# Nanobody swaps against a DUF493 domain-containing protein

The target is a DUF493 domain-containing protein from a Bacteroidota bacterium.

Target sequence: MTKNNGSNGKSNLFKKQGPSQPVDMQGQNLKFPVTFNLKAVMTGTRFDDDNKQDIVSVFMKLDIAYTYLDKKISKNGTYTSFTYKVTLGSKNQMYKMYEELRTIENLKFAL

Starting nanobody, numbered sequentially along the chain: QVQLQESGGGLVQAGGSLRLSCTASGRNLEDYAFGWFRQAPGKEREFVATVLWIIDDTDYADSVKGRFTISRDNAKNTVYLQMNSLKPEDTAVYYCAALRMSPVAIPFNFPYWGQGTQVTVSS

The two are predicted to dock like this:
Amino acid sequence: MTKNNGSNGKSNLFKKQGPSQPVDMQGQNLKFPVTFNLKAVMTGTRFDDDNKQDIVSVFMKLDIAYTYLDKKISKNGTYTSFTYKVTLGSKNQMYKMYEELRTIENLKFAL
Amino acid sequence: QVQLQESGGGLVQAGGSLRLSCTASGRNLEDYAFGWFRQAPGKEREFVATVLWIIDDTDYADSVKGRFTISRDNAKNTVYLQMNSLKPEDTAVYYCAALRMSPVAIPFNFPYWGQGTQVTVSS
Repeated sequence: MTKNNGSNGKSNLFKKQGPSQPVDMQGQNLKFPVTFNLKAVMTGTRFDDDNKQDIVSVFMKLDIAYTYLDKKISKNGTYTSFTYKVTLGSKNQMYKMYEELRTIENLKFAL
Repeated sequence: QVQLQESGGGLVQAGGSLRLSCTASGRNLEDYAFGWFRQAPGKEREFVATVLWIIDDTDYADSVKGRFTISRDNAKNTVYLQMNSLKPEDTAVYYCAALRMSPVAIPFNFPYWGQGTQVTVSS
């Protein structure tokens, strides 16, 4: 771990990982294909079907295999999280997916 | 940005329970995803559980589903991992991690980590 300045006893910040390519949680190159639960957190008052259509349109445009799993609504109703199990075949496909998701007007973030 | 401190690790008998705590300090914690990860001796670090702070949305590794619960307490800026029905296979150093959710978030690239807390499950 060459980027860690760590000490919990002070205002030390852990160094950010800044590789030119994605890495897993151990700092290793991400291995494709990868399957994970994508969570898209949406705002506003649009109907669920409209929000889901926007998300799925990204998957269809990029030929991403997906399965809808679940939704969760925040306590005050401000946010709705849609969860999709996705399989990404390459780093390029992954970056394009997040780039396209970012264009959705009422998407707060996707993780 | 955010600093993380774990506590609550220790020695516990198989079948027992333990609760880990991760206290976060920083601003705008609602914009963060928090996770628990673990690393057993000689093995790669693995995902255990995540929670999205703002919506309290959780996810779990298959190996811990039904036994572990991640949660958070807004008032204490703390993320918990309640571990029940512990097995010797759960023995590991457990790490709290955080990711500020932004328009470009990569699912397994958490930049902020605590120092870890040892959990040992004896048979």

Every structure and binding outcome here is a computer prediction, not a measurement.

## CDR3 around the target's Leu111 and Val23

The first swap is L99Y, in CDR3, where Leu99 rests against the target's Leu111. Modelling suggests poorer binding than the starting design, which remains the reference (the best design so far). Tyr99 finds no stable partner, and the binder shifts, losing the backbone hydrogen bond from its Asp56 to target Lys72. The ring may be too large here.

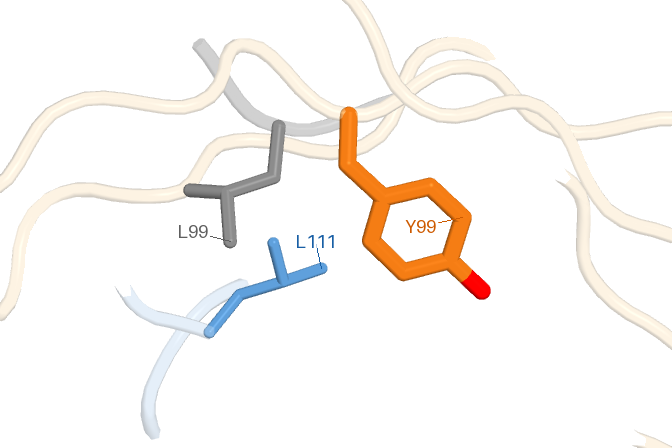
L99Y beside target Leu111, with the old side chain gray, the new one orange and the target blue. The close-ups each come from a single predicted structure, whose polar contacts are dashed; only those that persist from model to model count as bonds in the text.

Next come M101L, A105S and N109E together. Met101 lies on target Phe109 and Leu111, Ala105 grazes target Tyr98, Ala110 and Leu111, and Asn109 just reaches target Val23. This variant is predicted to bind far less strongly than the reference. It cannot be placed reliably, so contacts offer no explanation.

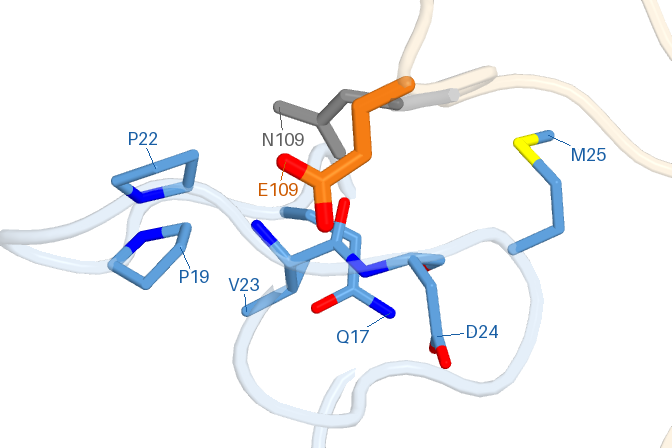
N109E overlaid on the reference pose, near target Val23, Asp24 and Met25.

Now take only A105S and N109E, the two lightly touching positions. Following these swaps, the binder is expected to bind more weakly. Ser105 has no lasting contact, and Glu109 lands near target Asp24, so repulsion between like charges may contribute.

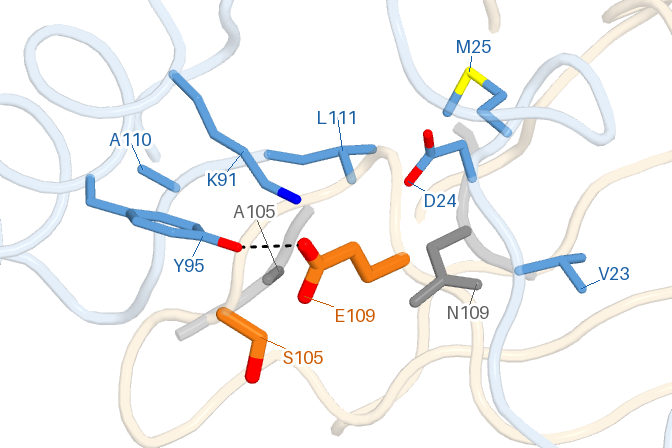
N109E and A105S, with target Val23, Asp24, Ala110 and Leu111.

## Both loops on the target's strands

D57W and M101W introduce two tryptophans. In CDR2, Asp57 lies against target Lys39 and Lys72, forming a salt bridge to the former and a hydrogen bond to target Ser81; Met101 covers target Phe109 and Leu111. What the pair does, basically, is cut predicted binding sharply. No dependable pose emerges, so crowding is only a guess.

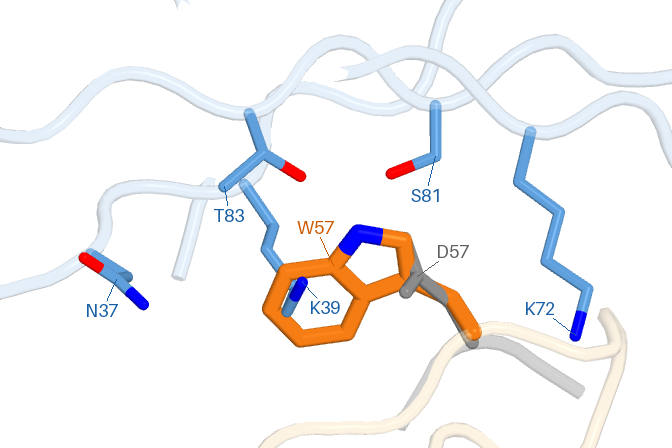
D57W overlaid on the reference pose, among target Lys39, Lys72 and Ser81.

L52I and M101L alter Leu52, which touches target Lys39, and the same methionine over Phe109 and Leu111. The calculation suggests better binding, and this becomes the reference. Leu101 keeps the methionine's partners, while Ile52 now reaches both of them as well as Lys39. The two loops plausibly cover this hydrophobic patch better, though neither swap can take the credit alone.

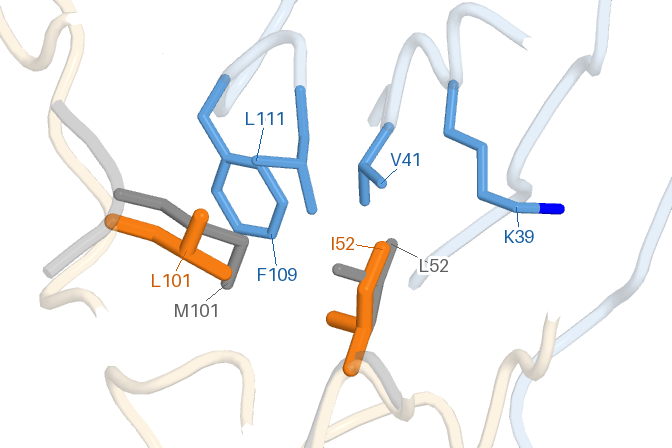
L52I and M101L against target Lys39, Val41, Phe109 and Leu111.

## Along CDR3 toward the helical face

N109E now comes alone, with Asn109 skimming target Asp24 and Met25. Assessed against the reference, the variant is predicted to bind less strongly. Glu109 makes no persistent contact, and binder Asp59 stops packing against target Asn37. A negative charge probably suits this aspartate-bearing target loop poorly.

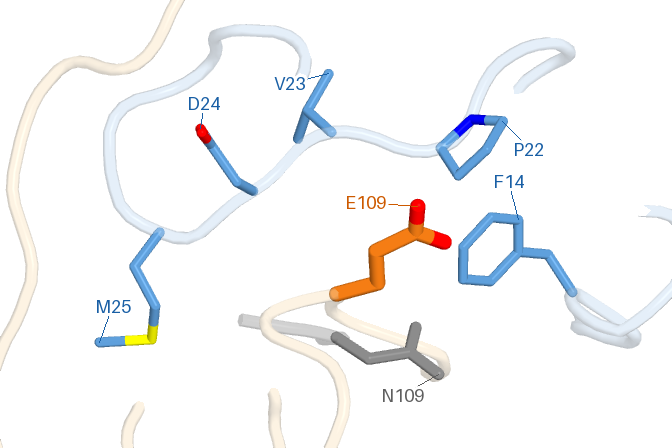
N109E near target Val23, Asp24 and Met25.

L99I changes a leucine that by now only brushes target Leu111. Following this swap, the binder is modelled to bind more strongly, and it becomes the reference. Ile99 touches Leu111 just as lightly, but binder Val104 gains target Tyr98 and binder Ile106 gains target Met94. Branching nearer the backbone may help seat CDR3 against the helical face.

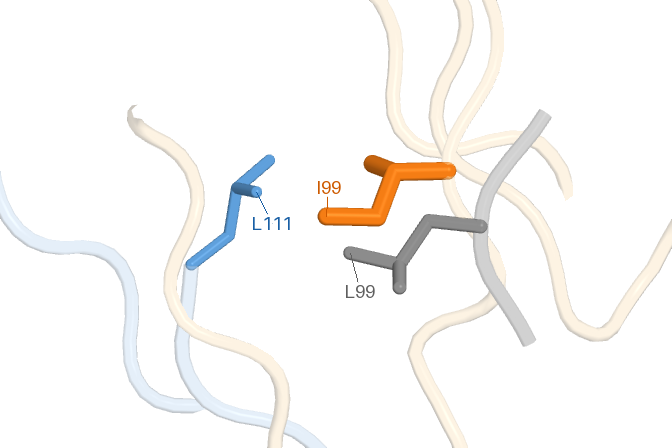
L99I beside target Leu111.

The next variant combines I54A, I99P and N109D. Ile54 leans on target Tyr79, Ile99 grazes Leu111, and Asn109 now sits against Val23. The net effect is a large drop in predicted binding. Ala54 still reaches Tyr79, but Pro99 and Asp109 have no steady partners. Binder Asp57 and Asp59 gain salt bridges yet lose their hydrogen bonds to target Ser81 and Asn37. Proline may distort CDR3, although the three effects cannot be separated.

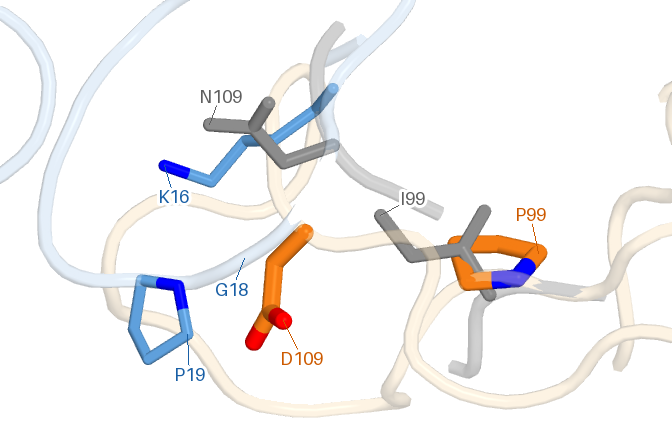
N109D and I99P, with the old binder overlaid on the new pose and target Lys16, Gly18 and Pro19 drawn.

V104T, A105S and F108L also arrive together. Val104 contacts target Tyr98 and Arg102, Ala105 skims Tyr98 and Ala110, and Phe108 lies against target Leu30, Phe36 and Met94. Modelling points to better binding, so all three enter the reference. Thr104 and Ser105 touch only lightly, Leu108 settles on target Met94 and Tyr95, and binder Ile52 regains target Phe109, a contact lost with L99I. Leucine may fit the helical surface well, but the gain belongs to the trio.

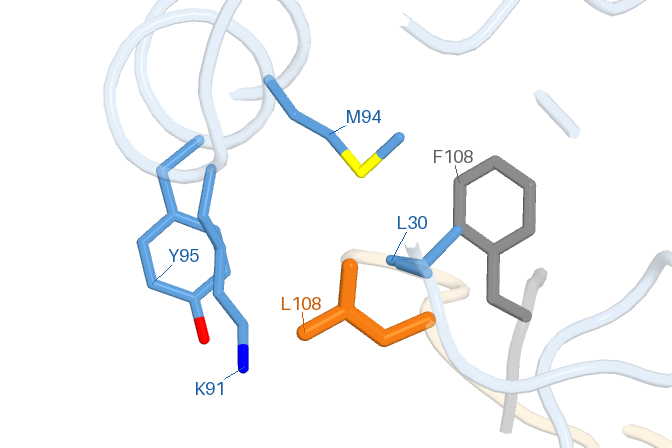
F108L, with the old binder overlaid on the new pose, near target Leu30, Lys91, Met94 and Tyr95.

## The hydrophobic patches and nearby lysines

I52Q and L108D put polar groups where Ile52 meets target Lys39, Phe109 and Leu111, and where Leu108 meets Met94 and Tyr95. Compared with the reference, the variant is computed to bind far less strongly. Gln52 retains only Phe109, and Asp108 leaves its helical partners, just brushing target Asp24. Losing nonpolar cover on both patches is the likely cost.

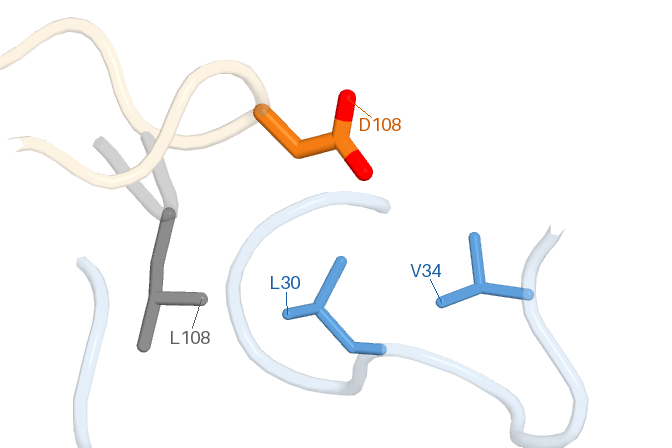
L108D, with the old binder overlaid on the new pose, near target Leu30 and Val34.

D57W by itself replaces the aspartate that engages target Lys39, Lys72 and Ser81. After this swap, predicted binding is much weaker. Trp57 keeps only packing against Lys39, while binder Ile52 loses that lysine and Ile55 loses target Ile73 and Thr80. The big ring seems to unseat its CDR2 neighbours.

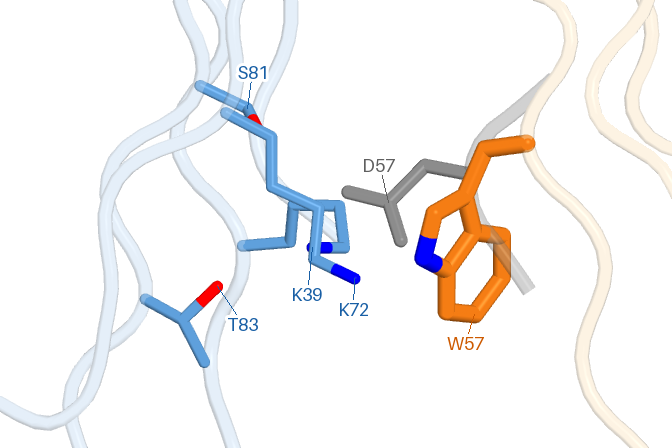
D57W among target Lys39, Lys72, Ser81 and Thr83.

D31G and L101F involve CDR1's Asp31, in glancing contact with target Lys108, and Leu101, on target Phe109 and Leu111. What they do in the model is reduce binding greatly. Gly31 has no stable contact, while Phe101 keeps both partners. The contacts don't explain so large a loss.

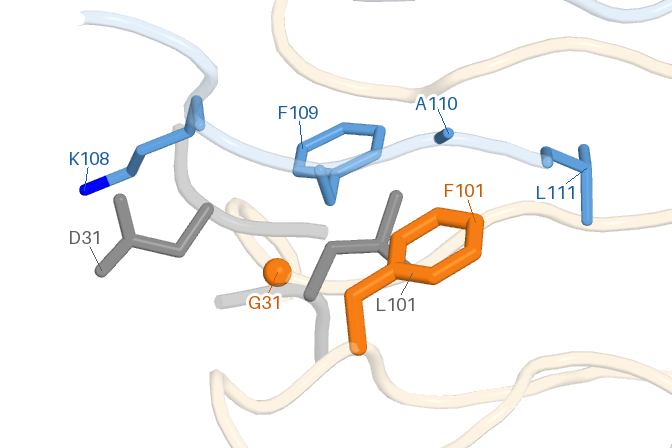
L101F and D31G, with target Lys108, Phe109 and Leu111.

D31S changes only that aspartate at the edge of target Lys108. The prediction suggests roughly unchanged binding, and the reference keeps Asp31. Ser31 holds no steady contact, so the charge here appears dispensable.

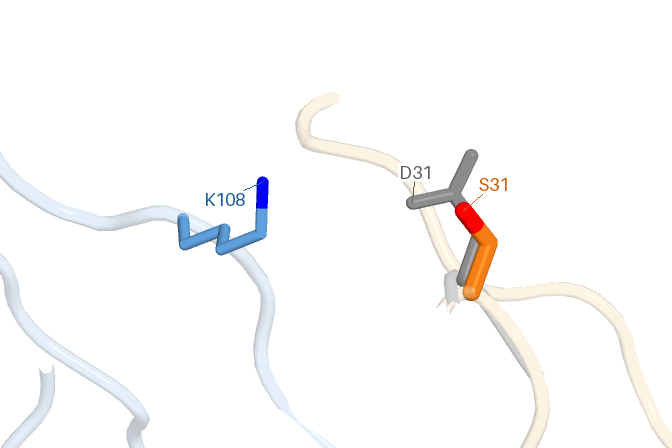
D31S near target Lys108.

L108Y puts a ring where Leu108 rests on target Met94 and Tyr95. This variant is expected to bind less strongly than the reference. Tyr108 keeps both partners, adds target Leu30 and hydrogen-bonds to Tyr95, so its contacts don't account for the result. Accommodating the ring may cost more than they return.

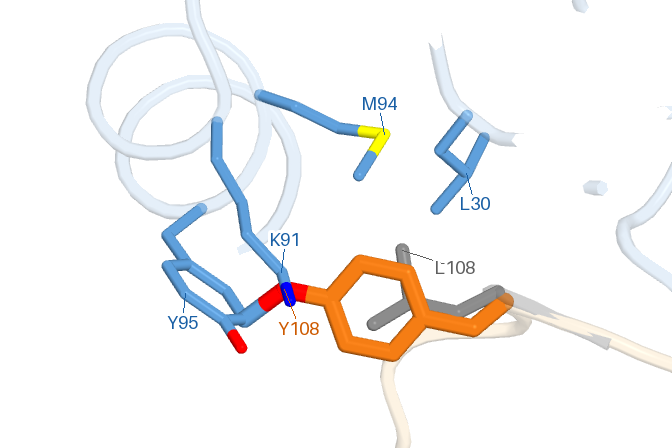
L108Y among target Leu30, Lys91, Met94 and Tyr95.

## CDR2 around the target's Ser81

D57V removes the carboxylate that pairs with target Lys39 and hydrogen-bonds to Ser81. Following it, the binder is predicted to bind about as strongly as before, and the reference keeps Asp57. Val57 still lies against target Lys39 and Lys72, binder Asp56 gains a salt bridge to Lys72, and framework Arg45 and Trp113 reach target Met25. These gains may compensate, and the contrast with tryptophan suggests size matters more than charge here.

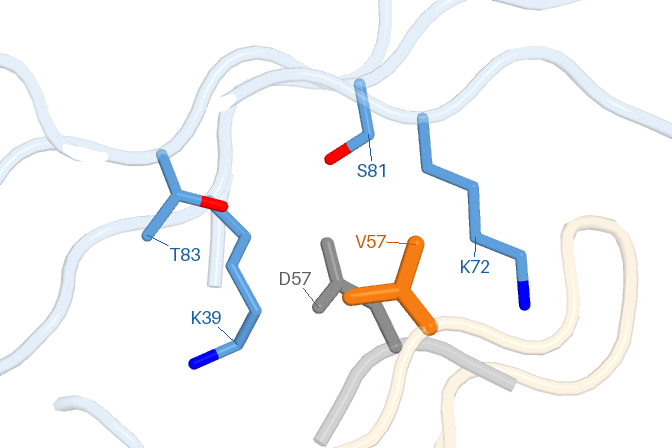
D57V among target Lys39, Lys72, Ser81 and Thr83.

I55V trims one carbon from Ile55, which touches target Lys72, Ile73, Ser74, Tyr79, Thr80 and Ser81. What it does, basically, is boost predicted binding, making this the reference. Val55 keeps Ser74, Tyr79 and Ser81 and adds target Val41. Binder Ile52 also reaches Val41, Asp57 closes against Ser81, and Asp31 forms a salt bridge with target Lys108. The smaller side chain probably lets CDR2 fit more snugly.

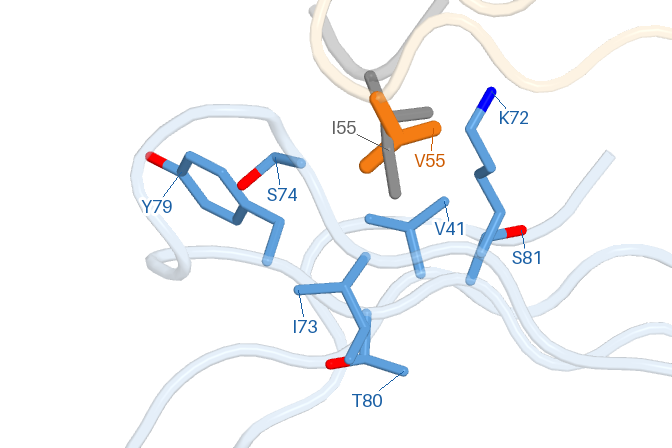
I55V with target Val41, Ser74, Tyr79 and Ser81.

## CDR3 across strand and helix

L101F and L108I replace the leucines on target Phe109 and Leu111 and on target Met94 and Tyr95, respectively. Modelling suggests poorer binding, so neither is kept. Phe101 retains its partners, but Ile108 loses Met94 and only skims target Gln26, Gly27 and Tyr95. Isoleucine's shape may fit the helical face badly, though the ring at 101 could also contribute.

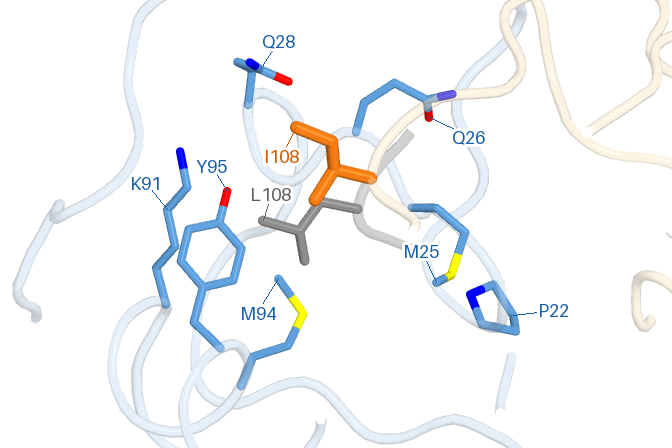
L108I near target Gln26, Met94 and Tyr95.

## The whole interface

The best design carries L52I, I55V, L99I, M101L, V104T, A105S and F108L, and is predicted to bind far better than the start, in a confidently modelled pose.

Final sequence: QVQLQESGGGLVQAGGSLRLSCTASGRNLEDYAFGWFRQAPGKEREFVATVIWIVDDTDYADSVKGRFTISRDNAKNTVYLQMNSLKPEDTAVYYCAAIRLSPTSIPLNFPYWGQGTQVTVSS

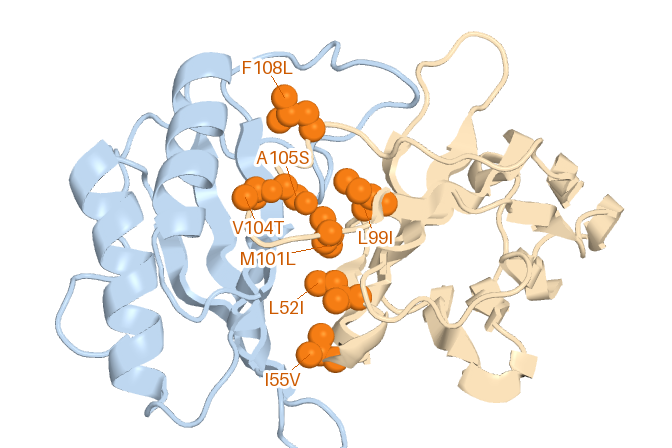
The final complex, with the target pale blue, the binder pale orange and side chains changed from the start as orange spheres.

On the target's strands, the predictions favor medium-sized aliphatic side chains: binder Ile52 and Leu101 over target Phe109 and Leu111, with a smaller Val55 by target Val41 and Tyr79. Binder position 57 does best with something compact, aspartate or valine, against target Lys39 and Lys72. Binder Asp59, never varied, supplies polar contacts to target Asn37 and Lys39.

On the helical face, they favor binder Leu108 against target Met94 and Tyr95, alongside the unchanged Ile106 and Pro107 on target Tyr98. Isoleucine is preferred at binder position 99, apparently for positioning the loop.

They disfavor large rings at binder positions 57 and 99, tyrosine at 108 and glutamate at 109. Aromatics at 101, proline at 99, glutamine at 52, and aspartate or isoleucine at 108 also look risky, though each appears only in combination with other swaps.